# Designing a minibinder against an abasic site processing protein

The target was an abasic site processing protein from Cephaloticoccus sp., possibly a single domain of it.

Target sequence: MCNRYTLIDPDGAFAEIARILGVPLNKPDWVTQRYNIGLMQIAPTVVNRGSGHEVLPMNFGYFPRAGADMINNARSETVYAKPSFKKAVVSHRCAIPTTGFIDWETDEKGRKWPHVFTLDHGRPYAMAAIWNSGSAEKAVPPNFCIVTREPNELVGRIHNRMPVILREEHLARWLDPSPMAESEFLEIAKPYPADRMKEHEISTYANNVRHEGPECFGPPTPRPKRDAQLELGFE

The starting design was a 72-residue minibinder: MKKKSLSDKEKKVIKELLHNYFKGYKKNGYSADAERAINNVMIIAKAWGLSPSQLAEARQILLDEAEKLLKQ

Predicted complex (target, then binder):
């Protein structure tokens, strides 16, 4: 469910996070324009490990321990109740620089139609995530999953989950490594306001996670016209 | 220290990282994406502190290993 996102303006995304935090935050040279970031890919994250804010490369896909199956998302509604997530949500939180996330409308025939969700004027933002540092010795890179929740009205037209999008007033506290109580977490995890977001349909070229580039944001793919004879029983 | 070639332990780790990406792709029904998997490992290796000469050595090891995996 919240398994695909974009970073088409990486310079702008890091500048926006730096502005909100009130500190410099330099984009690493390996961070490039991306249209179609998905699971099993390395993506930039912002963390605070106690000595200030920094950018870390992490695997999109969370491993609670070495050898565990990959976990895609953490549901905000249950994250404090699940042993796999509780330690991380309490003290291993990170922010995912983002320009949009992609989710799919499913039609009555099960076909998947991609929509991108952005803030007003395409303004970059940060999604809430939890992470594990991994182990170099066990060949496990630092790794994260996105925190999800029930959708706001806009996202809810398309899909039944949305990412937790961090409001400006919450970003520094979310990144602060000190323990977070569940009540404070739930306040931060409230849905981003629908009237501050935009949505539009994009090309089904984006459906294949191996695809990259501006074609992913091409015009909506024309939907197949129904054969009126077949649908009405005429032959 | 950073001017040394890769140790046997470091070579094993970068190969295992690559194998984990190939296994993940295959398990999920995707064709292996060797270029993406190698790039993922190179980004992580740099973040783990490999020197430029170690990174060049690592890239060649990963290219050779990916070729073997694609033939399986």
């Amino acid at each position: 469910m919240c398994n695909r996102y974009t970073l088409i303006d990486p310079d702008g995304a890091f500048a926006e996070i730096a502005r909100i935090l009130g500190v410099p935050l330099n984009k690493p040279d390996w961070v490039t324009q991306r249209y179609n970031i998905g699971l099993m890919q390395i993506a930039p994250t912002v963390v605070n490990r106690g000595s200030g804010h920094e950018v870390l490369p992490m695997n999109f896909g969370y491993f609670p321990r070495a050898g565990a199956d990959m976990i895609n998302n953490a549901r905000s509604e249950t994250v404090y109740a699940k042993p796999s997530f509780k330690k991380a949500v309490v003290s291993h939180r990170c922010a995912i620089p983002t320009t949009g996330f992609i989710d799919w409308e499913t039609d009555e025939k099960g076909r998947k139609w991609p929509h991108v969700f952005t803030l007003d004027h395409g303004r970059p933002y940060a999604m809430a995530a939890i992470w594990n540092s991994g182990s170099a010795e066990k060949a496990v890179p630092p790794n994260f999953c996105i925190v999800t929740r029930e959708p706001n009205e806009l996202v809810g037209r398309i899909h039944n989950r949305m990412p937790v999008i961090l409001r400006e007033e919450h970003l520094a506290r979310w990144l602060d490594p000190s323990p977070m109580a569940e009540s404070e977490f739930l306040e931060i995890a409230k849905p981003y306001p629908a009237d501050r977001m935009k949505e539009h349909e994009i090309s089904t070229y984006a459906n294949n996670v191996r695809h990259e580039g501006p074609e992913c944001f091409g015009p909506p793919t024309p939907r197949p016209k129904r054969d009126a004879q077949l649908e009405l029983g005429f032959e | 220290m950073k001017k040394k070639s890769l140790s046997d332990k470091e070579k094993k780790v970068i190969k295992e990282l690559l194998h984990n990406y190939f296994k993940g792709y295959k398990k999920n029904g995707y064709s292996a994406d060797a270029e993406r998997a190698i790039n993922n490992v190179m980004i992580i290796a740099k973040a783990w502190g490999l020197s430029p000469s170690q990174l060049a050595e690592a890239r060649q090891i990963l290219l050779d290993e990916a070729e073997k995996l694609l033939k399986q």

The site on the target combined strand residues, including Met40, Gln41, Ile42 and Pro57, with loops bearing Trp30, Arg210 and the stretch from Ser135 to Pro142. The binder faced it with two helices and their connecting loop. All structures and outcomes here were computed, so they are predictions of binding rather than measurements.

## 1. Glu16Asp + Asn20Leu

In the binder's first helix, Glu16 rested on target Ala139, while Asn20 only grazed target Met40 and Ala139. The variant came out level with the starting design in the prediction and was set aside. The shorter Asp16 nearly lost Ala139, whereas Leu20 reached target Pro141, so a loss and a gain may have cancelled.

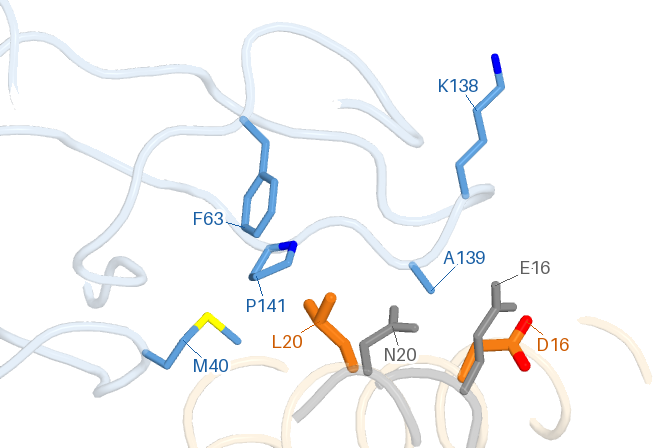
Glu16Asp + Asn20Leu near target Met40, Ala139 and Pro141, with old side chains gray, new ones orange and target residues blue. Throughout, dashed lines are the polar contacts of just the one model drawn; the text counts only contacts that most of the models share.

## 2. Val13Ile

Binder Val13, a turn earlier in that helix, also leaned on target Ala139. The prediction showed no real difference, and the starting design remained the running best. Isoleucine extended the contact to target Ala136 and Glu137, but this extra reach apparently added little.

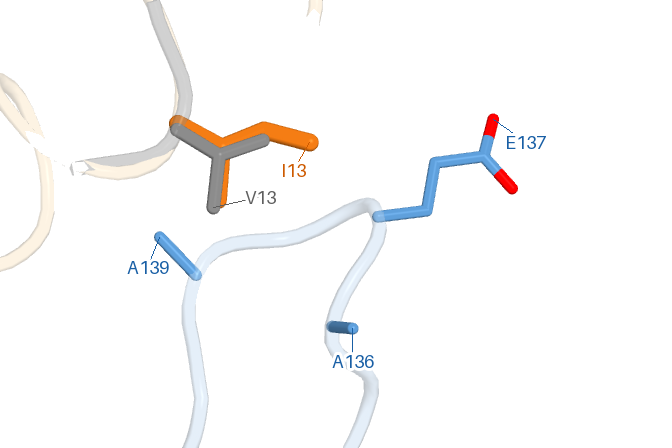
Val13Ile beside target Ala136, Glu137 and Ala139.

## 3. Leu17Phe + Asn20Val

Binder Leu17 sat against target Ala139 and Pro141, next to the lightly engaged Asn20. This pair came out behind in the prediction and was dropped. Phe17 added target Ala136 and Val140, and Val20 met Ala139 and Pro141, but binder Ile44 lost Pro141. The new nonpolar groups may have disturbed the existing fit.

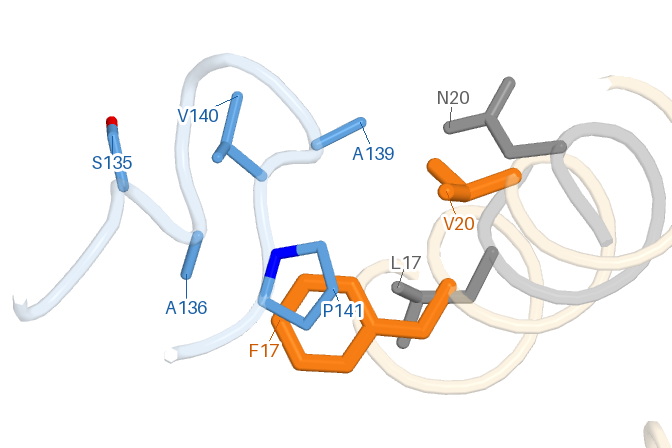
Leu17Phe + Asn20Val along target Ala136, Ala139, Val140 and Pro141.

## 4. Lys46Arg + Ala47Tyr

In the binder's second helix, Lys46 had no lasting target contact, and Ala47 touched target Pro57. The variant came out ahead in the prediction and became the running best. Arg46 formed a salt bridge with target Asp29, while Tyr47 spread across target Leu56, Pro57 and Pro142. Aromatic rings pack well against prolines, so tyrosine plausibly covered surface that alanine left open, though either change could have contributed.

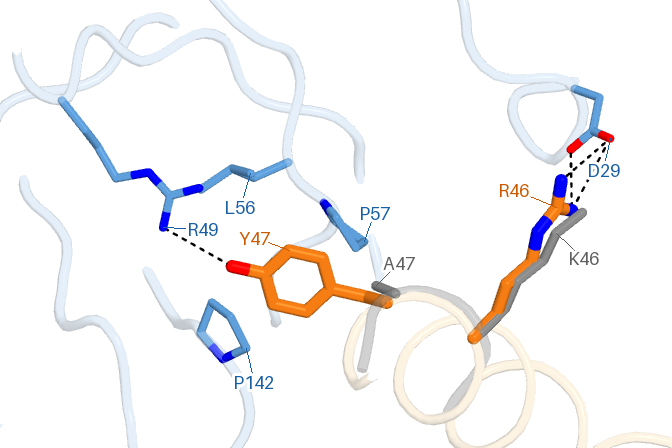
Lys46Arg + Ala47Tyr with target Asp29, Leu56, Pro57 and Pro142.

## 5. Val13Ser + Asn40Leu

Binder Val13 touched target Ala139. Binder Asn40, in the second helix, lay against target Ile42 and hydrogen-bonded to the backbone of target Met40 and Ile42. In the prediction this variant fell behind the running best and was discarded. Ser13 bonded to the target backbone at Ala136 and Glu137, while Leu40 kept only the packing on Ile42. Leucine's side chain cannot hydrogen-bond, a likely cost, although losing valine's nonpolar contact may also have mattered.

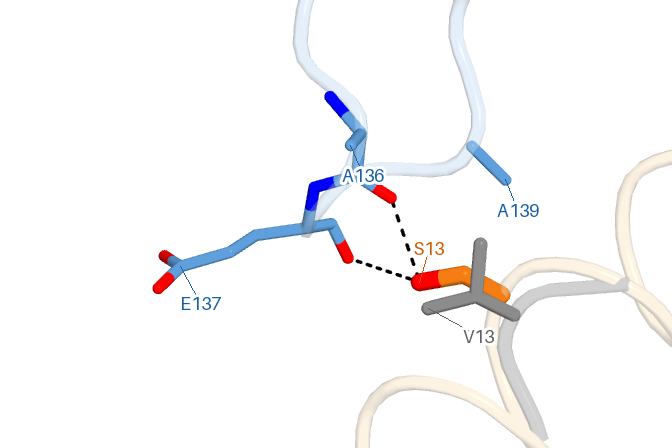
Val13Ser beside target Ala136, Glu137 and Ala139.

## 6. Tyr21Phe

From the first helix, binder Tyr21 packed against target Met40 and Asn59 and hydrogen-bonded to the latter. Removing its hydroxyl left the prediction about even, and tyrosine stayed. Phe21 gave up Asn59 but lay against target Met40 and Ile42, suggesting that the hydrogen bond was dispensable while a ring remained.

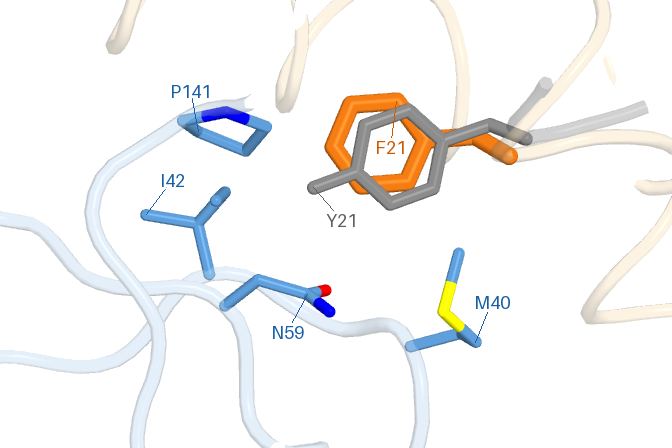
Tyr21Phe among target Met40, Ile42 and Asn59.

## 7. Ser31Asp

Ser31, in the binder's connecting loop, hydrogen-bonded through its backbone to target Arg210. This single change came out ahead in the prediction and was carried forward. Asp31 packed against Arg210 and formed a salt bridge with it, and binder Asp33 also came into contact. Placing negative charge beside the positive arginine probably explained the gain.

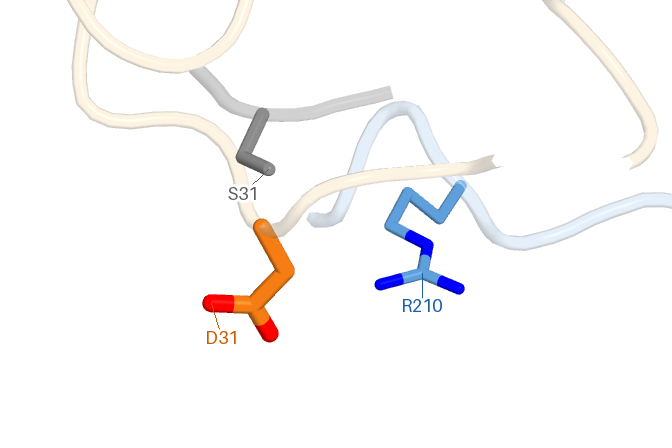
Ser31Asp facing target Arg210.

## 8. Glu16Arg + Arg36Leu

Binder Glu16 rested on target Ala139. Arg36, in the binder's second helix, packed against and hydrogen-bonded to target Gln41, but lay near the like charge of target Arg34. The prediction put the variant on a par with the running best, so neither change was kept. Arg16 still touched Ala139 despite the reversed charge. Leu36 retained the packing on Gln41, perhaps trading a hydrogen bond for relief from repulsion.

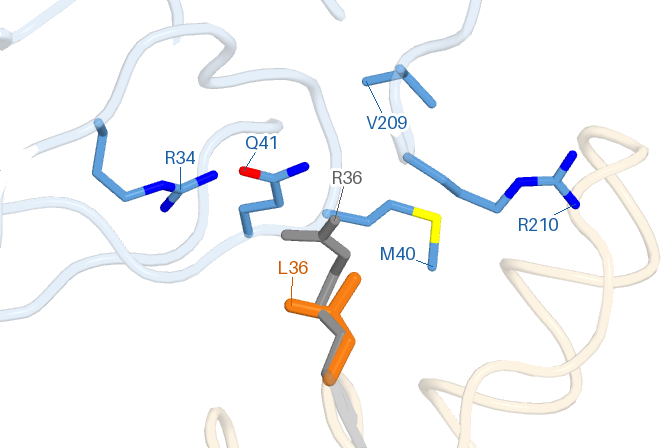
Arg36Leu near target Arg34 and Gln41.

## 9. Leu17Phe

Binder Leu17, lying on target Ala139 and Pro141, was now changed alone. The result was a tie in the prediction, and leucine stayed. Phe17 added target Val140, while binder Trp48 lost target Ala139. Since the ring was tolerated here, the setback in variant 3 may have come from Val20 or the combination, although the surrounding design had since changed.

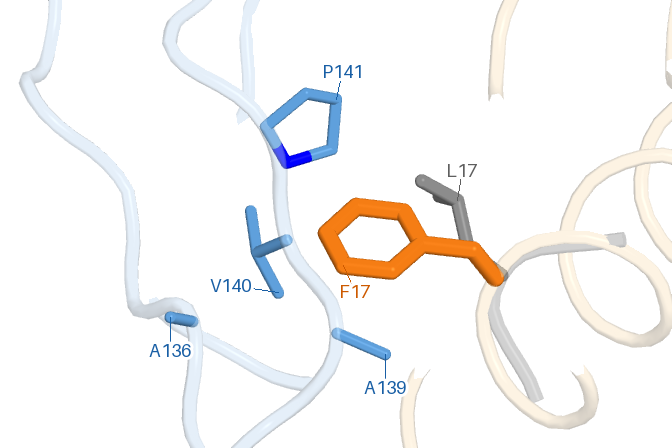
Leu17Phe against target Ala139, Val140 and Pro141.

## 10. Ile43Leu

In the second helix, binder Ile43 nestled among target Trp30, Ile42 and Pro57. The variant came out neither ahead nor behind in the prediction and was not adopted. Leu43 lost Pro57 but held Trp30 and Ile42, so this nonpolar patch seemed to accept either side-chain shape.

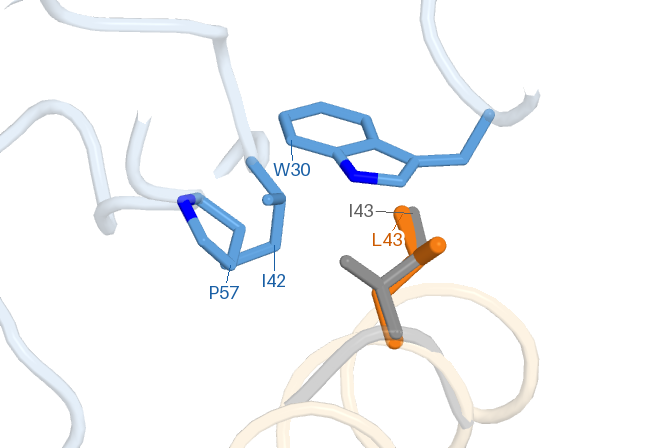
Ile43Leu among target Trp30, Ile42 and Pro57.

## 11. Arg36Leu + Arg46Lys

Binder Arg36 contacted target Gln41 near Arg34, and binder Arg46 paired with target Asp29. Replacing both made little difference to the prediction, and the running best stood. Leu36 again packed on Gln41, while Lys46 found no stable partner. Because the salt bridge went without evident cost, Tyr47 was probably the main contributor in variant 4.

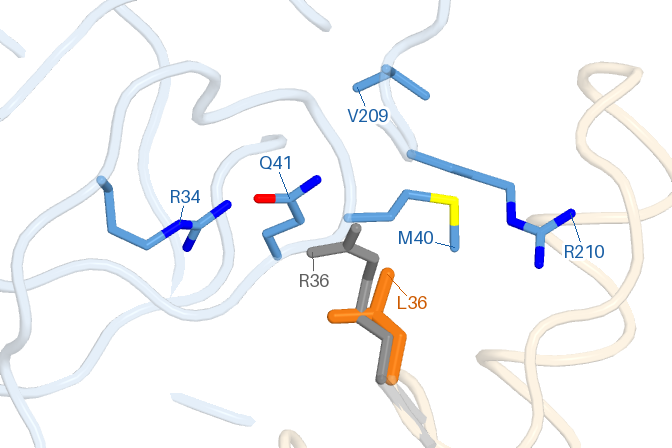
Arg36Leu with target Arg34, Gln41 and Arg210.

## 12. Lys9Leu

Lys9, early in the binder's first helix, made no persistent contact with the target. The variant finished level in the prediction and was left aside. Leu9 made none either, although binder Val13 now touched target Glu137. A nonpolar side chain presumably offered little without a surface to cover.

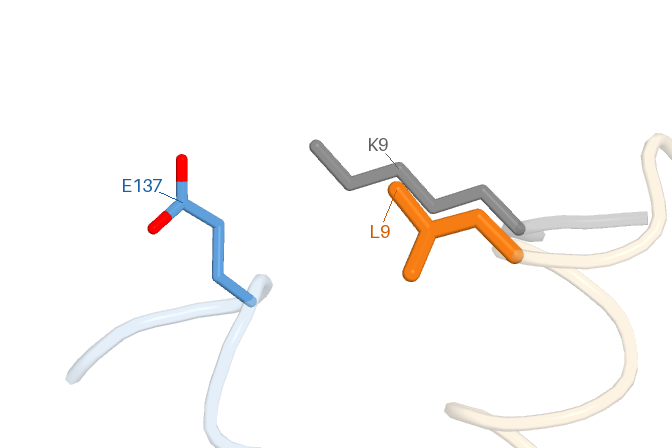
Lys9Leu shown with target Glu137.

## 13. Val13Ile + Asn40Asp

Binder Val13 touched target Ala139, and binder Asn40 bonded to the backbone of target Met40 and Ile42. Together the changes came out ahead in the prediction, giving a new running best. Ile13 stayed on Ala139. Asp40 packed against target Gln41 and Ile42 and kept the backbone bond to Ile42, while binder Tyr21 gained contact with Ile42 as well.

Val13Ile alone had been neutral in an earlier design, making Asp40 the likelier contributor. A carboxylate is a good acceptor for a backbone NH, which may have suited this strand.

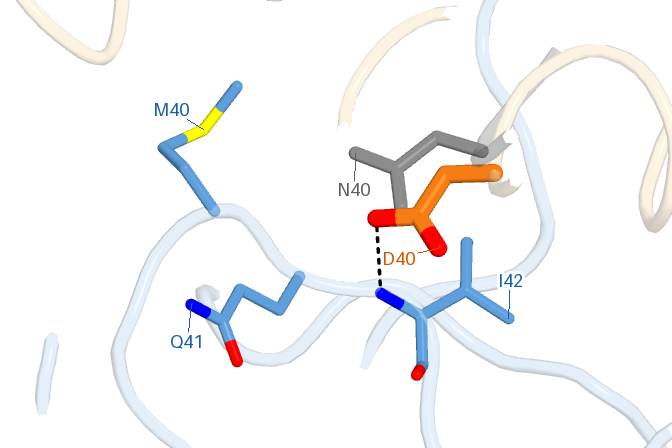
Asn40Asp against target Met40, Gln41 and Ile42.

## 14. Glu16Arg + Arg46His

Binder Glu16 lay on target Ala139, and binder Arg46 formed its salt bridge with target Asp29. The prediction hardly moved, so both original residues stayed. Arg16 preserved the Ala139 contact, His46 had no steady partner, and binder Asp33 gained a salt bridge to target Arg210. Once more, the pairing with Asp29 appeared optional.

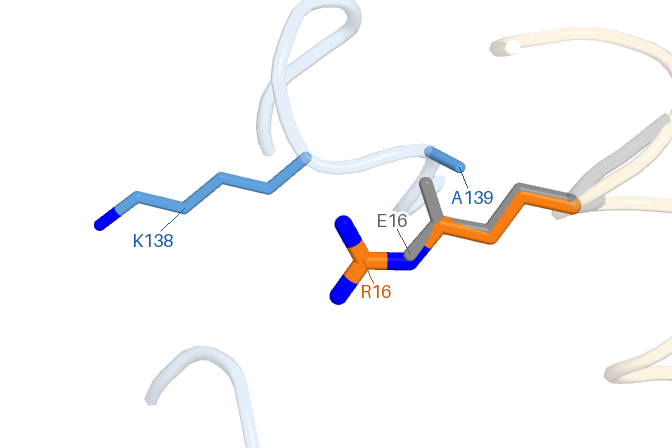
Glu16Arg beside target Lys138 and Ala139.

## 15. Glu16Gln + Asp40Thr

Binder Glu16 touched target Ala139, while binder Asp40 contacted target Gln41 and bonded to the backbone of Ile42. The variant came out behind in the prediction and went no further. Gln16 kept Ala139, but Thr40 only packed on Ile42, and binder Ala32 and Asp33 lost their contacts with target Arg210. Position 16 had seemed tolerant, so the missing backbone bond at binder position 40 was the more probable cause.

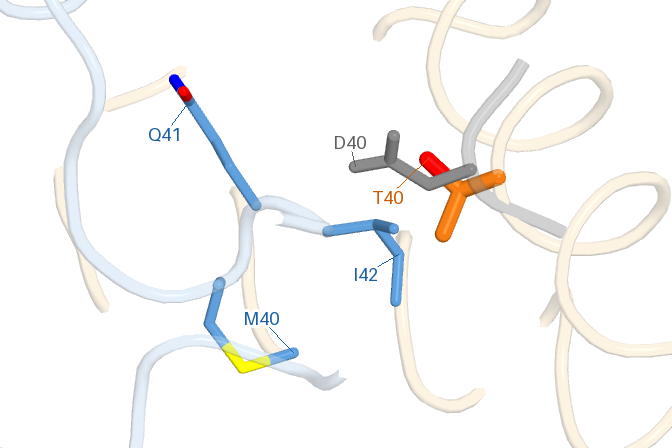
Asp40Thr against target Met40, Gln41 and Ile42.

## 16. Ile13Leu + Tyr47His

Binder Ile13 met target Ala139, and binder Tyr47 covered target Leu56, Pro57 and Pro142. In the prediction this pair roughly matched the running best without replacing it. Leu13 held Ala139, while His47 lost Leu56 but kept both prolines. A smaller ring seemed sufficient to cover them.

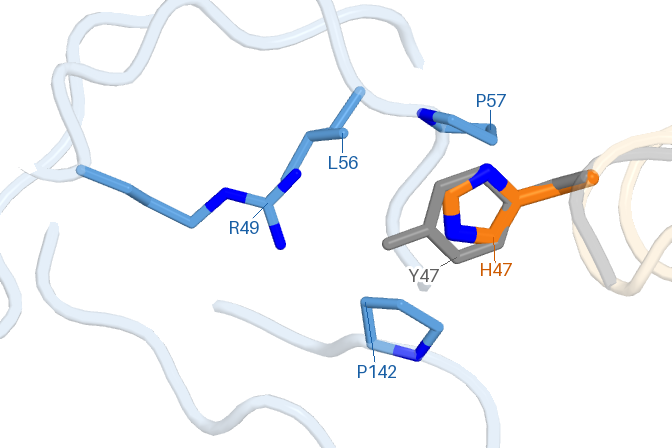
Tyr47His over target Leu56, Pro57 and Pro142.

## 17. Tyr21Ser + Asp40Leu

Binder Tyr21 contacted target Met40, Ile42 and Asn59, and binder Asp40 held the backbone of target Ile42. This variant came out far behind in the prediction and was not kept. The binder shifted on the target, with Ser21 scarcely reaching Ile42 and Leu40 lying against target Trp30 and Ile42 without the backbone bond. Losing a large ring and a polar anchor together probably unseated the interface, though their shares could not be separated.

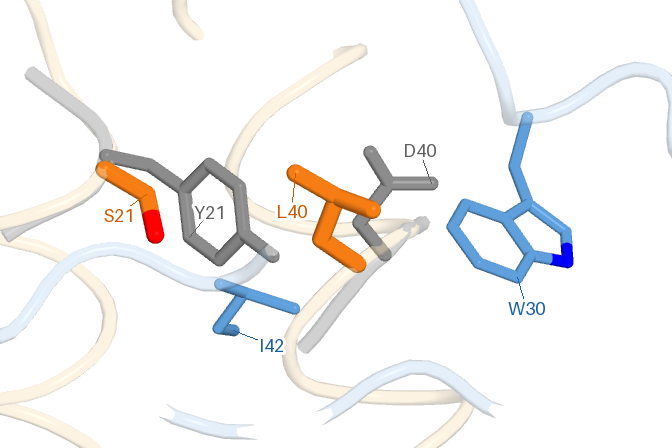
Tyr21Ser + Asp40Leu near target Trp30 and Ile42, with the old binder overlaid on the new pose.

## The final design

The best design overall was variant 13, carrying Val13Ile + Ser31Asp + Asn40Asp + Lys46Arg + Ala47Tyr. It came out far ahead of the start in the prediction, and its interface was modelled with confidence.

Final sequence: MKKKSLSDKEKKIIKELLHNYFKGYKKNGYDADAERAINDVMIIARYWGLSPSQLAEARQILLDEAEKLLKQ

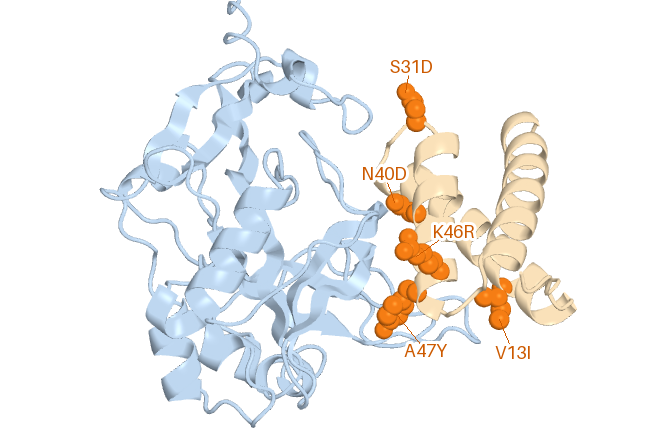
The final complex, with the target pale blue, the binder pale orange and side chains differing from the start as orange spheres.

## What this target wants from a binder

Along the target strand from Met40 to Ile42, the predictions favored a hydrogen-bond acceptor at binder position 40, with aspartate in the best design, and an aromatic ring at 21, either tyrosine or phenylalanine. They also favored a ring at binder position 47, over target Pro57 and Pro142. Acidic character in the binder's loop near target Arg210 helped, although Asp31 itself was not a steady contact in the final model, where binder Ala32 and Asp33 met that arginine.

Nonpolar side chains completed the modelled interface: binder positions 13, 17 and 48 against the target loop around Ala139, and 43 and 44 against target Ile42 and Pro57. Extra bulk at 13 or 17 alone brought no predicted gain, and binder positions 9, 16, 36 and 46 tolerated the substitutions tried.

The predictions argued most consistently against leucine or threonine at binder position 40. Serine at 13 or 21 and valine at 20 also appeared only in variants that fell behind, but each of these changes was tested alongside another, so its individual cost remained uncertain.